Q: The target is phosphoglycerate mutase from Paenibacillus montaniterrae, with this sequence: MQIGLMRHFKVVAPQAKTFMSAPEFKEWVERYNNAEVECTQWNANDDIEWNLCYSSALPRAIKTAQHIYTNEIYIRDQLNEIHIAPIVEARLKLPLSLWLIAGRIGWLMNLSSQERKMDTLFRTAAIIDEIESLTDNSTNVLIVTHGALMTVLSRELRKRGYTGRVINRPSNGTIYTFSRHLD

The starting minibinder is: SLYDYIAELSPKEAKELLAVVEYMLKKKKNGELKPPNDEEEFTEQEKKDHEAFLKEMEKITKEQQ

Folding the sequences together gives this model.
């Protein structure tokens, strides 16, 4: 059984103010979630035939999956990116990059503003459980998802005995393949 | 101001913000503070904004000792 993890195509990022309040940052995140992706001519970086395709429910992942996969795509919220919420709600204005960095550090530290790290681990394990229950060793599954979640997914797959590398800062549109070790 | 903002935070929020700032300062000192997305480097403007923010937070932390 092979699982391919793919990060969605590059997003056409919405314009950001130089400094944003927490509400303005949330509005930017919403526009980013609904933005278009840069669809260029795409070729798979391997010759594996992908029998099933899963995608996150976020538009950028769905648009990517629809561009590269011709059969039915199974959409799952469990594959959504780790959301970045503002770490504070008051009137502080920060650059976009600081809101993003602070929120990701907040997730790492289990701050109450962010998704709990255990919930992230649970939903990634749950989606892999689902995929493994519906497939056999001859099934190759493509998963279109997001950079931060791919790090978590790759660690979970390795814990389950898949051969593959922990993913850090994956390239957009590249498939990173995980394989079960055969006796 | 940043002081006024800090005064509006709950004790929990203030503690959490300071923990994040301490983490940023540690990563910056080691040259390991990196963009959270595809970008390989911060822009020069982003670096200046980050430094100004972190410097002001350090000042506030010292004044509350």
């Amino acid at each position: 059984m092979q699982i391919g993890l793919m990060r969605h195509f590059k997003v056409v990022a919405p314009q950001a103010k130089t400094f944003m309040s927490a509400p303005e940052f949330k509005e930017w995140v919403e526009r980013y979630n609904n933005a278009e992706v840069e669809c260029t001519q795409w070729n798979a970086n391997d010759d594996i035939e992908w029998n099933l395709c899963y995608s996150s429910a976020l538009p950028r992942a769905i648009k990517t999956a629809q561009h590269i996969y011709t059969n039915e795509i199974y959409i799952r919220d469990q594959l959504n990116e780790i959301h970045i919420a503002p770490i504070v709600e008051a009137r502080l204005k920060l650059p976009l990059s600081l809101w993003l960095i602070a929120g990701r550090i907040g997730w790492l530290m289990n701050l109450s503003s962010q998704e709990r790290k255990m919930d992230t681990l649970f939903r990634t394990a749950a989606i892999i459980d689902e995929i493994e229950s519906l497939t056999d060793n001859s099934t190759n599954v493509l998963i279109v998802t997001h950079g931060a979640l791919m790090t978590v997914l790759s660690r979970e797959l390795r814990k389950r005995g898949y051969t593959g590398r922990v993913i850090n800062r994956p390239s957009n549109g590249t498939i990173y393949t995980f394989s079960r070790h055969l006796d | 101001s940043l002081y006024d903002y800090i005064a509006e935070l709950s004790p929990k929020e203030a503690k959490e913000l300071l923990a994040v700032v301490e983490y940023m300062l540690k990563k910056k000192k080691n040259g390991e503070l990196k963009p959270p997305n595809d970008e390989e480097e911060f822009t020069e403007q982003e670096k200046k904004d980050h430094e100004a923010f972190l410097k002001e937070m350090e000042k506030i932390t010292k004044e509350q000792q």

A: However plausible they seem, all the structures and binding effects here are computed, not measured.

Q: What do V20I, Y23S and E39V do to the binder?

A: The predicted effect is strongly negative, and no reliable pose emerges. In helix 2, Val20 nestles among target Ile87, Ala102 and Ile105, while Tyr23 covers target Ile105, Leu108 and Met109. Isoleucine may crowd the first site and serine leave the second bare. Loop residue Glu39 only grazes target Arg169.

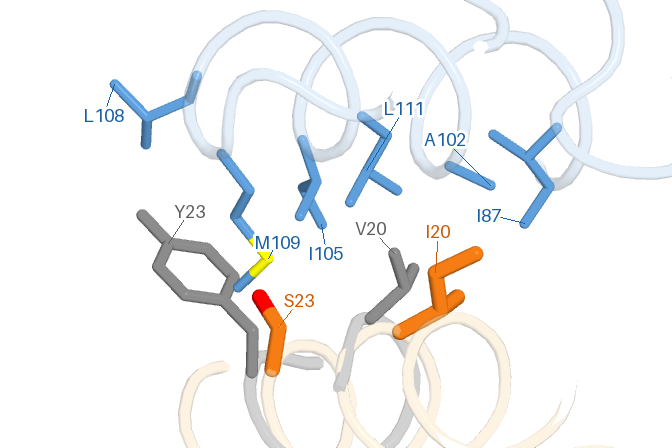
V20I and Y23S overlaid on the earlier pose near target Ile87, Ile105 and Met109, with old side chains gray, new ones orange and target residues blue. The close-ups each come from a single predicted structure, whose polar contacts are dashed; the text counts only contacts that most of the models share.

Q: And K12M with F42Y?

A: This variant comes out far behind in the prediction, without a dependable pose. Binder Lys12 only skims target Ser112, but loop residue Phe42 rests against target Ile101, where an added hydroxyl might be awkward to bury.

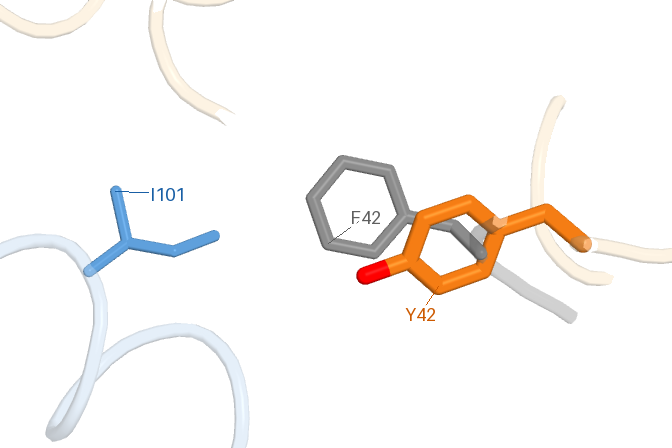
F42Y overlaid on the earlier pose beside target Ile101.

Q: What about V20R and Y23I?

A: It ranks much worse, and its placement is uncertain. Arginine would bring a long, charged side chain into the hydrophobic site around binder Val20. Isoleucine stays nonpolar but lacks the reach of Tyr23 across the target helix.

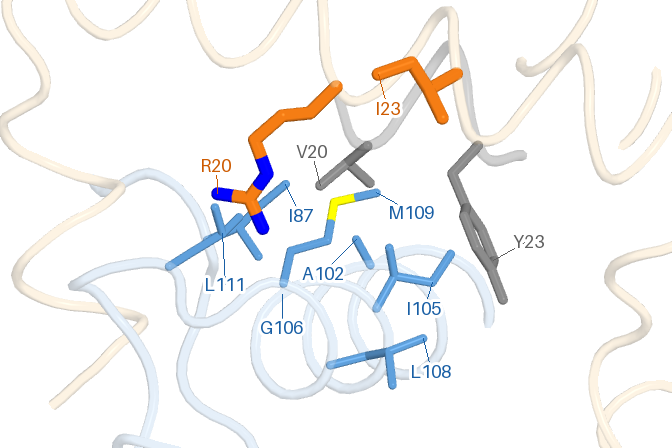
V20R and Y23I overlaid on the earlier pose near target Ile87, Ala102, Ile105 and Met109.

Q: How do A19K and T61L fare?

A: The modelled interface improves, making this the best design so far. Binder Lys19 merely brushes target Met109, as alanine did, and position 61 has no lasting contact either way, so the cause is unclear. Elsewhere, binder Leu17, Phe53 and Met57 gain target Val88, Phe19 and Leu94, respectively, while contacts with target Leu108, Ser97 and Pro95 lapse.

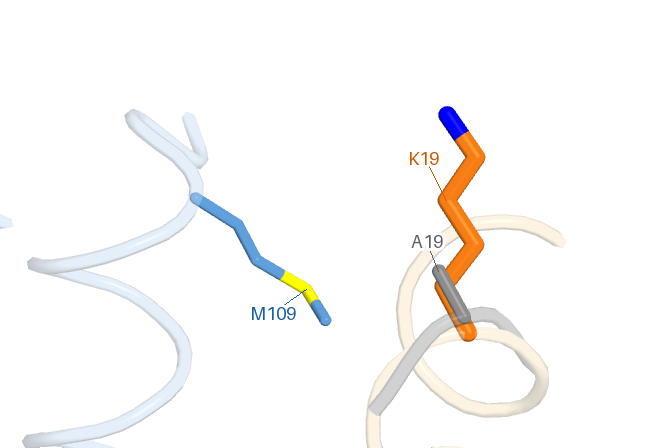
A19K beside target Met109.

Q: On that new background, what about E13D, K19P and V20E?

A: The combination is computed to be highly unfavorable, with no trustworthy pose. Binder Glu13 hydrogen-bonds to the backbone of target Glu89, which aspartate may not reach. Proline could disrupt helix 2, and glutamate at position 20 would bury a charge among nonpolar residues.

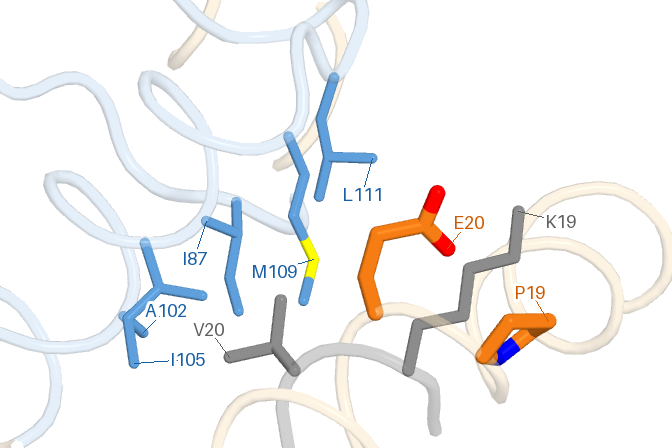
V20E and K19P overlaid on the earlier pose near target Ile87, Ile105 and Met109.

Q: What happens with Y23V, P35H and E40D?

A: The modelled interface deteriorates sharply, and the binder shifts. Its smaller Val23 keeps target Ile105 but loses Met109. In the loop, His35 lacks the backbone hydrogen bond from Pro35 to target Arg169, perhaps because proline held the chain in shape. Asp40 also drops a faint contact with that arginine.

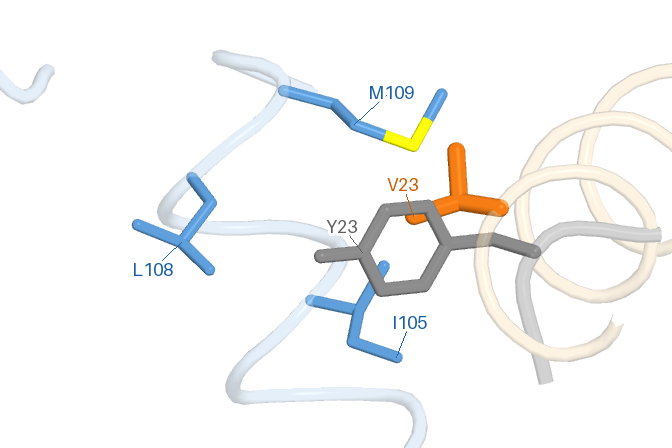
Y23V with target Ile105, Leu108 and Met109.

Q: And E8D with K47Y?

A: The pair ranks far worse, for reasons the contacts don't reveal. In helix 1, Asp8 retains the salt bridge that Glu8 makes with target Arg91. Binder position 47 has no regular partner before or after.

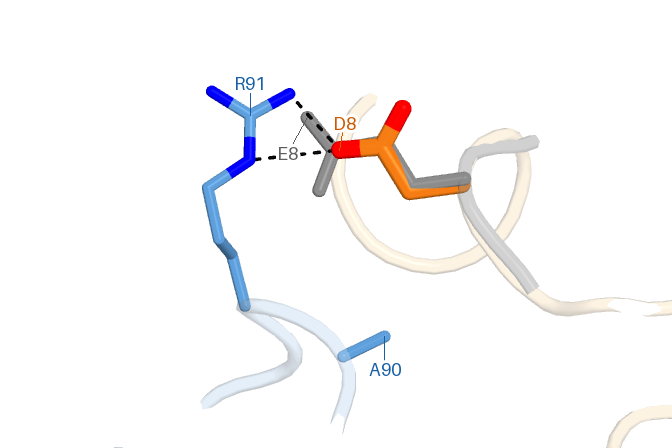
E8D near target Ala90 and Arg91.

Q: What do M24V, L33Y and H50M do?

A: Their predicted effect is heavily negative, leaving no convincing pose. Binder Met24 spans target Ile101, Ala102 and Ile105, a stretch that valine is probably too short to cover. Binder Leu33 and His50 lean on target Ile101 and Leu98, respectively, and differently shaped replacements may fit poorly.

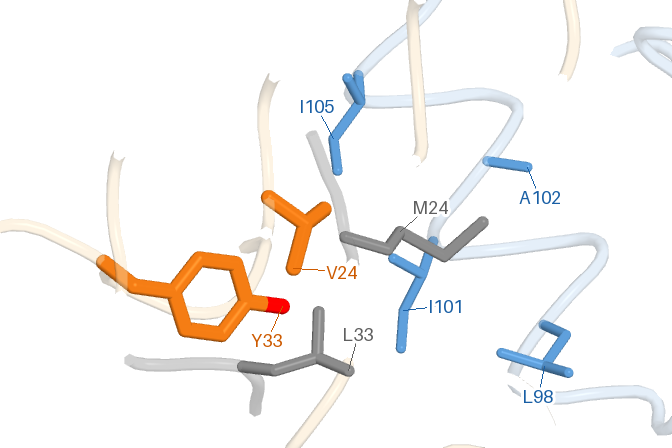
M24V and L33Y near target Leu98, Ile101, Ala102 and Ile105.

Q: How about L9R, L33V and F42Y?

A: This variant falls far behind in the prediction and has no settled pose. Arginine puts a charge where binder Leu9 meets target Val88, and valine shortens a side chain that reaches target Ile101. Binder Phe42 lies against target Ser97 and Ile101; tyrosine is again a suspect, though never tested alone.

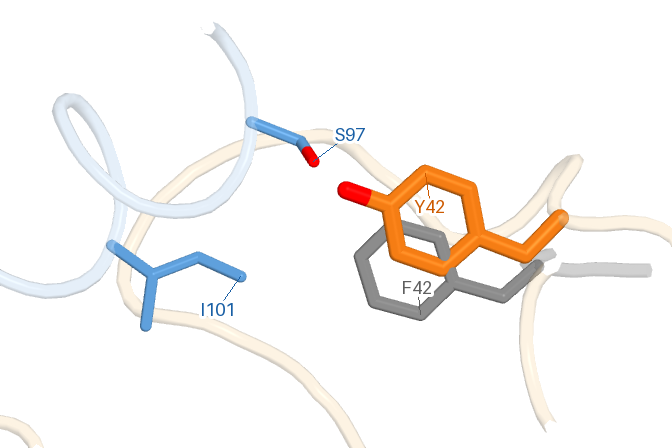
F42Y overlaid on the earlier pose near target Ser97 and Ile101.

Q: And Y23K with P36Y?

A: The result is computed to be very unfavorable, with the pose unresolved. Lysine replaces the binder's aromatic cover over target Ile105 and Met109 with a flexible, charged chain. Binder Pro36 tucks against target Leu100 and Ile101, where tyrosine could be too bulky or loosen the loop.

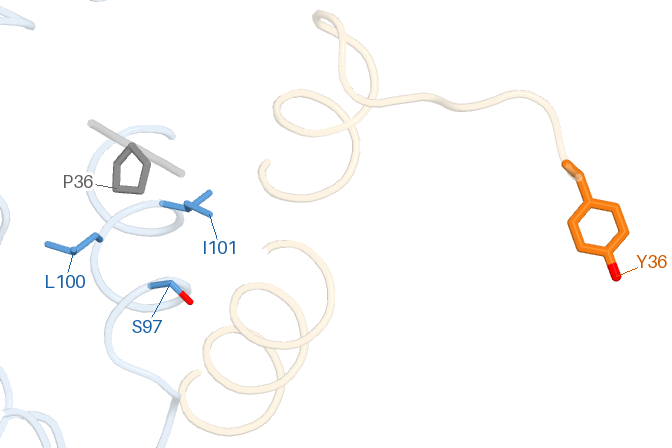
P36Y overlaid on the earlier pose near target Ser97, Leu100 and Ile101.

Q: What comes of K26E and E51R?

A: The variant ranks much worse, although neither charge reversal contacts the target steadily, so any effect is probably indirect. Binder Leu17, Met24 and Phe53 lose target Val88, Ala102 and Phe19, respectively. Helix 2 gains a hydrogen bond to target Ser112 and contact with Leu108 and Met109, apparently without compensating.

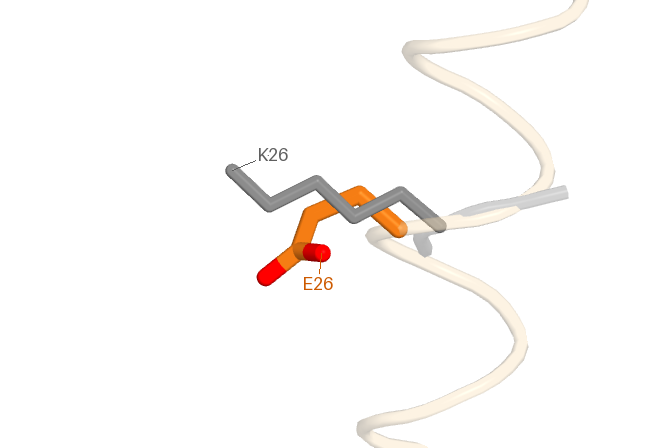
K26E, with no target residue close enough to be drawn.

Q: What about I6K, L17W and E39A?

A: It comes out behind in the prediction. Binder Trp17 keeps leucine's contacts with target Ile87 and Val88 and adds Leu92, which Lys6 no longer grazes. Ala39 gains a backbone hydrogen bond to target Arg169. However, binder Tyr5, Phe42 and Phe53 lose contacts while Pro36 and Asp49 gain others, so the larger ring may be displacing the surrounding fit.

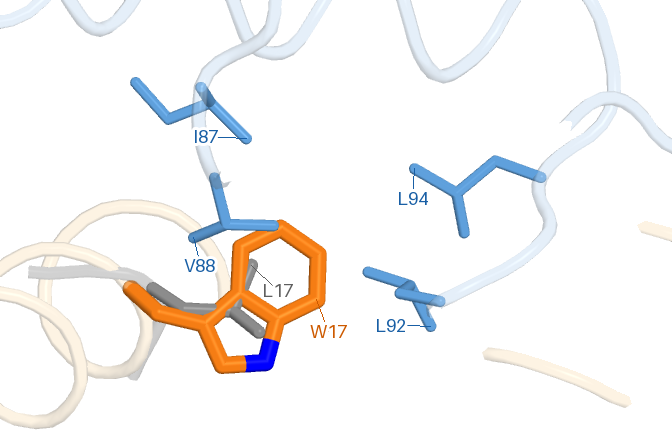
L17W among target Ile87, Val88, Leu92 and Leu94.

Q: How do L2Y, K12S and E13Y fare?

A: The predicted effect is severely negative, and no pose is credible. Binder Leu2 and Lys12 make only glancing contact with target Leu92 and Ser112, respectively. Removing the glutamate that hydrogen-bonds to the backbone of target Glu89 is a plausible cause, but not an isolated one.

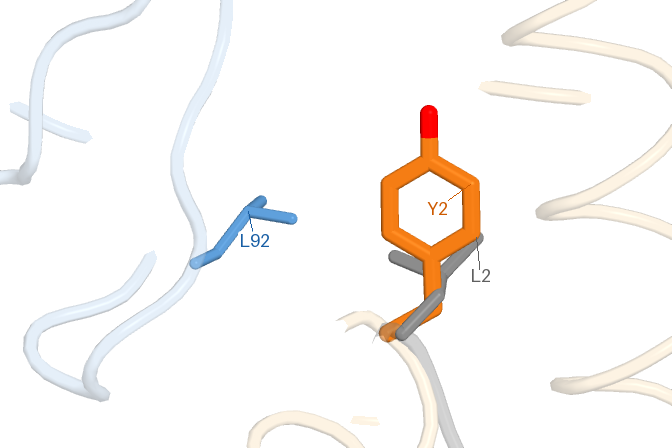
L2Y overlaid on the earlier pose beside target Leu92.

Q: And E8D together with E51R?

A: The modelled interface deteriorates greatly. Binder Asp8 still pairs with target Arg91, and Arg51 has no stable partner. The contacts gained alongside A19K and T61L disappear, and the earlier ones return. Both mutations have appeared in other poorly ranked pairs, so neither can be singled out.

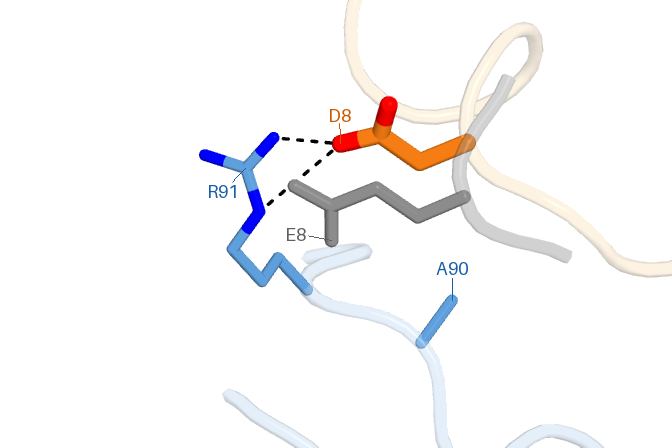
E8D beside target Ala90 and Arg91.

Q: What do K26E, E41D and F53L do?

A: This variant comes out ahead in the prediction and becomes the best design so far. In helix 3, Phe53 presses against target Phe19, Leu94 and Leu98, whereas Leu53 only brushes these and Pro95. Binder Pro36 gains target Ser97, so the smaller residue may let the binder settle differently. Positions 26 and 41 have no steady contacts, but could contribute indirectly. K26E is evidently tolerable in this company.

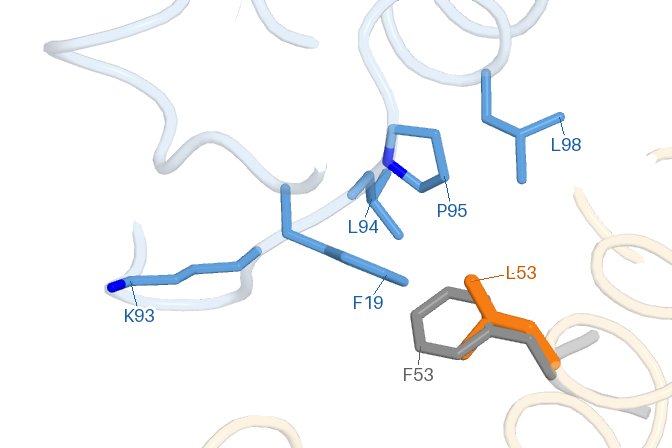
F53L near target Phe19, Leu94, Pro95 and Leu98.

Q: Building on that, what about Y5Q, P11K and K27L?

A: The predicted effect is positive, and all three carry forward into the best design so far. Binder Gln5 gives up tyrosine's contact with target Arg91 but keeps Leu92, and its polar amide suits a new hydrogen bond to the backbone of target Lys93. Binder Leu27 now skims target Ile105, and Met57 gains target Leu92. Position 11 stays off the interface, so the credit is hard to divide.

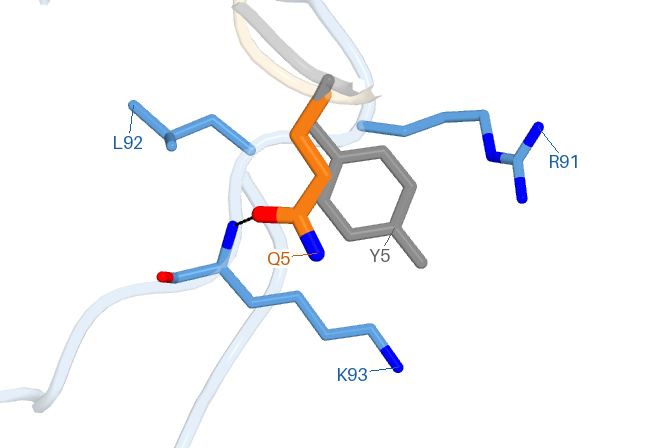
Y5Q with target Arg91, Leu92 and Lys93.

Q: And Q5Y with N37W?

A: It ranks far worse. Binder Tyr5 keeps target Leu92 but loses the hydrogen bond to Lys93. Trp37 lies against target Leu100, whereas asparagine only grazed target Arg7. The loop seems to rearrange: binder Pro36 loses target Ser97, and Lys34 approaches target Arg169, a potentially repulsive pairing. Despite some new nonpolar contacts, binder Lys12 also loses a hydrogen bond to target Ser112.

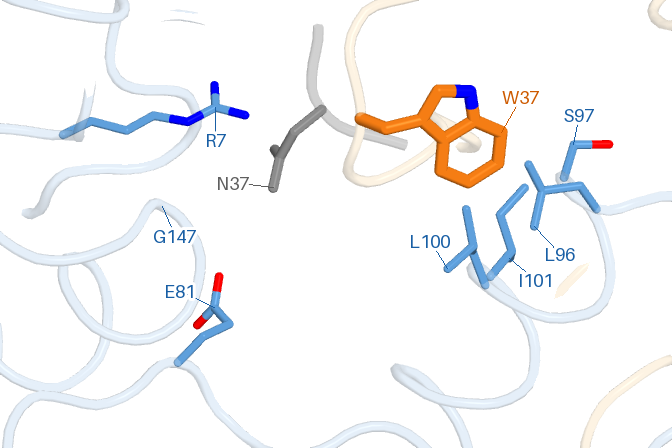
N37W near target Arg7, Ser97, Leu100 and Ile101.

Q: Which design is best overall?

A: The one combining Y5Q, P11K, A19K, K26E, K27L, E41D, F53L and T61L. It ranks far better than the start and has a confidently predicted interface. Its sequence is: SLYDQIAELSKKEAKELLKVVEYMLELKKNGELKPPNDEEDFTEQEKKDHEALLKEMEKILKEQQ

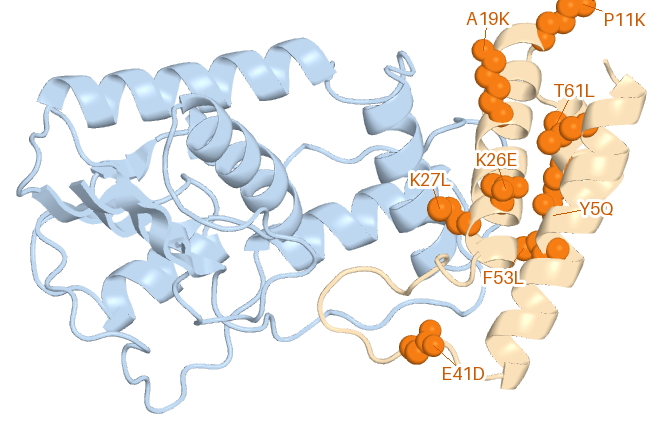
The final complex, with the target pale blue, the binder pale orange and the mutated side chains as orange spheres.

Q: What does this target want from a binder?

A: The predictions favor nonpolar cover for the target helix running from Leu98 to Met109. The binder supplies a compact Val20, an aromatic Tyr23 and a long Met24, supported by Leu33, Pro36, Phe42 and His50. Binder Leu9, Leu17 and Met57 extend that cover to the target loop from Ile87 to Leu94.

Around this core, the predictions favor well-placed polar contacts: binder Gln5 and Glu13 with the backbones of target Lys93 and Glu89, Glu8 with target Arg91, Lys12 with target Ser112, Asp38 with target Arg7, and the Pro35 backbone with target Arg169.

They argue against charge at position 20, shrinking positions 23 or 24, replacing the loop prolines, and adding large aromatics merely to gain contact. Because every variant combines mutations, these preferences remain inferences.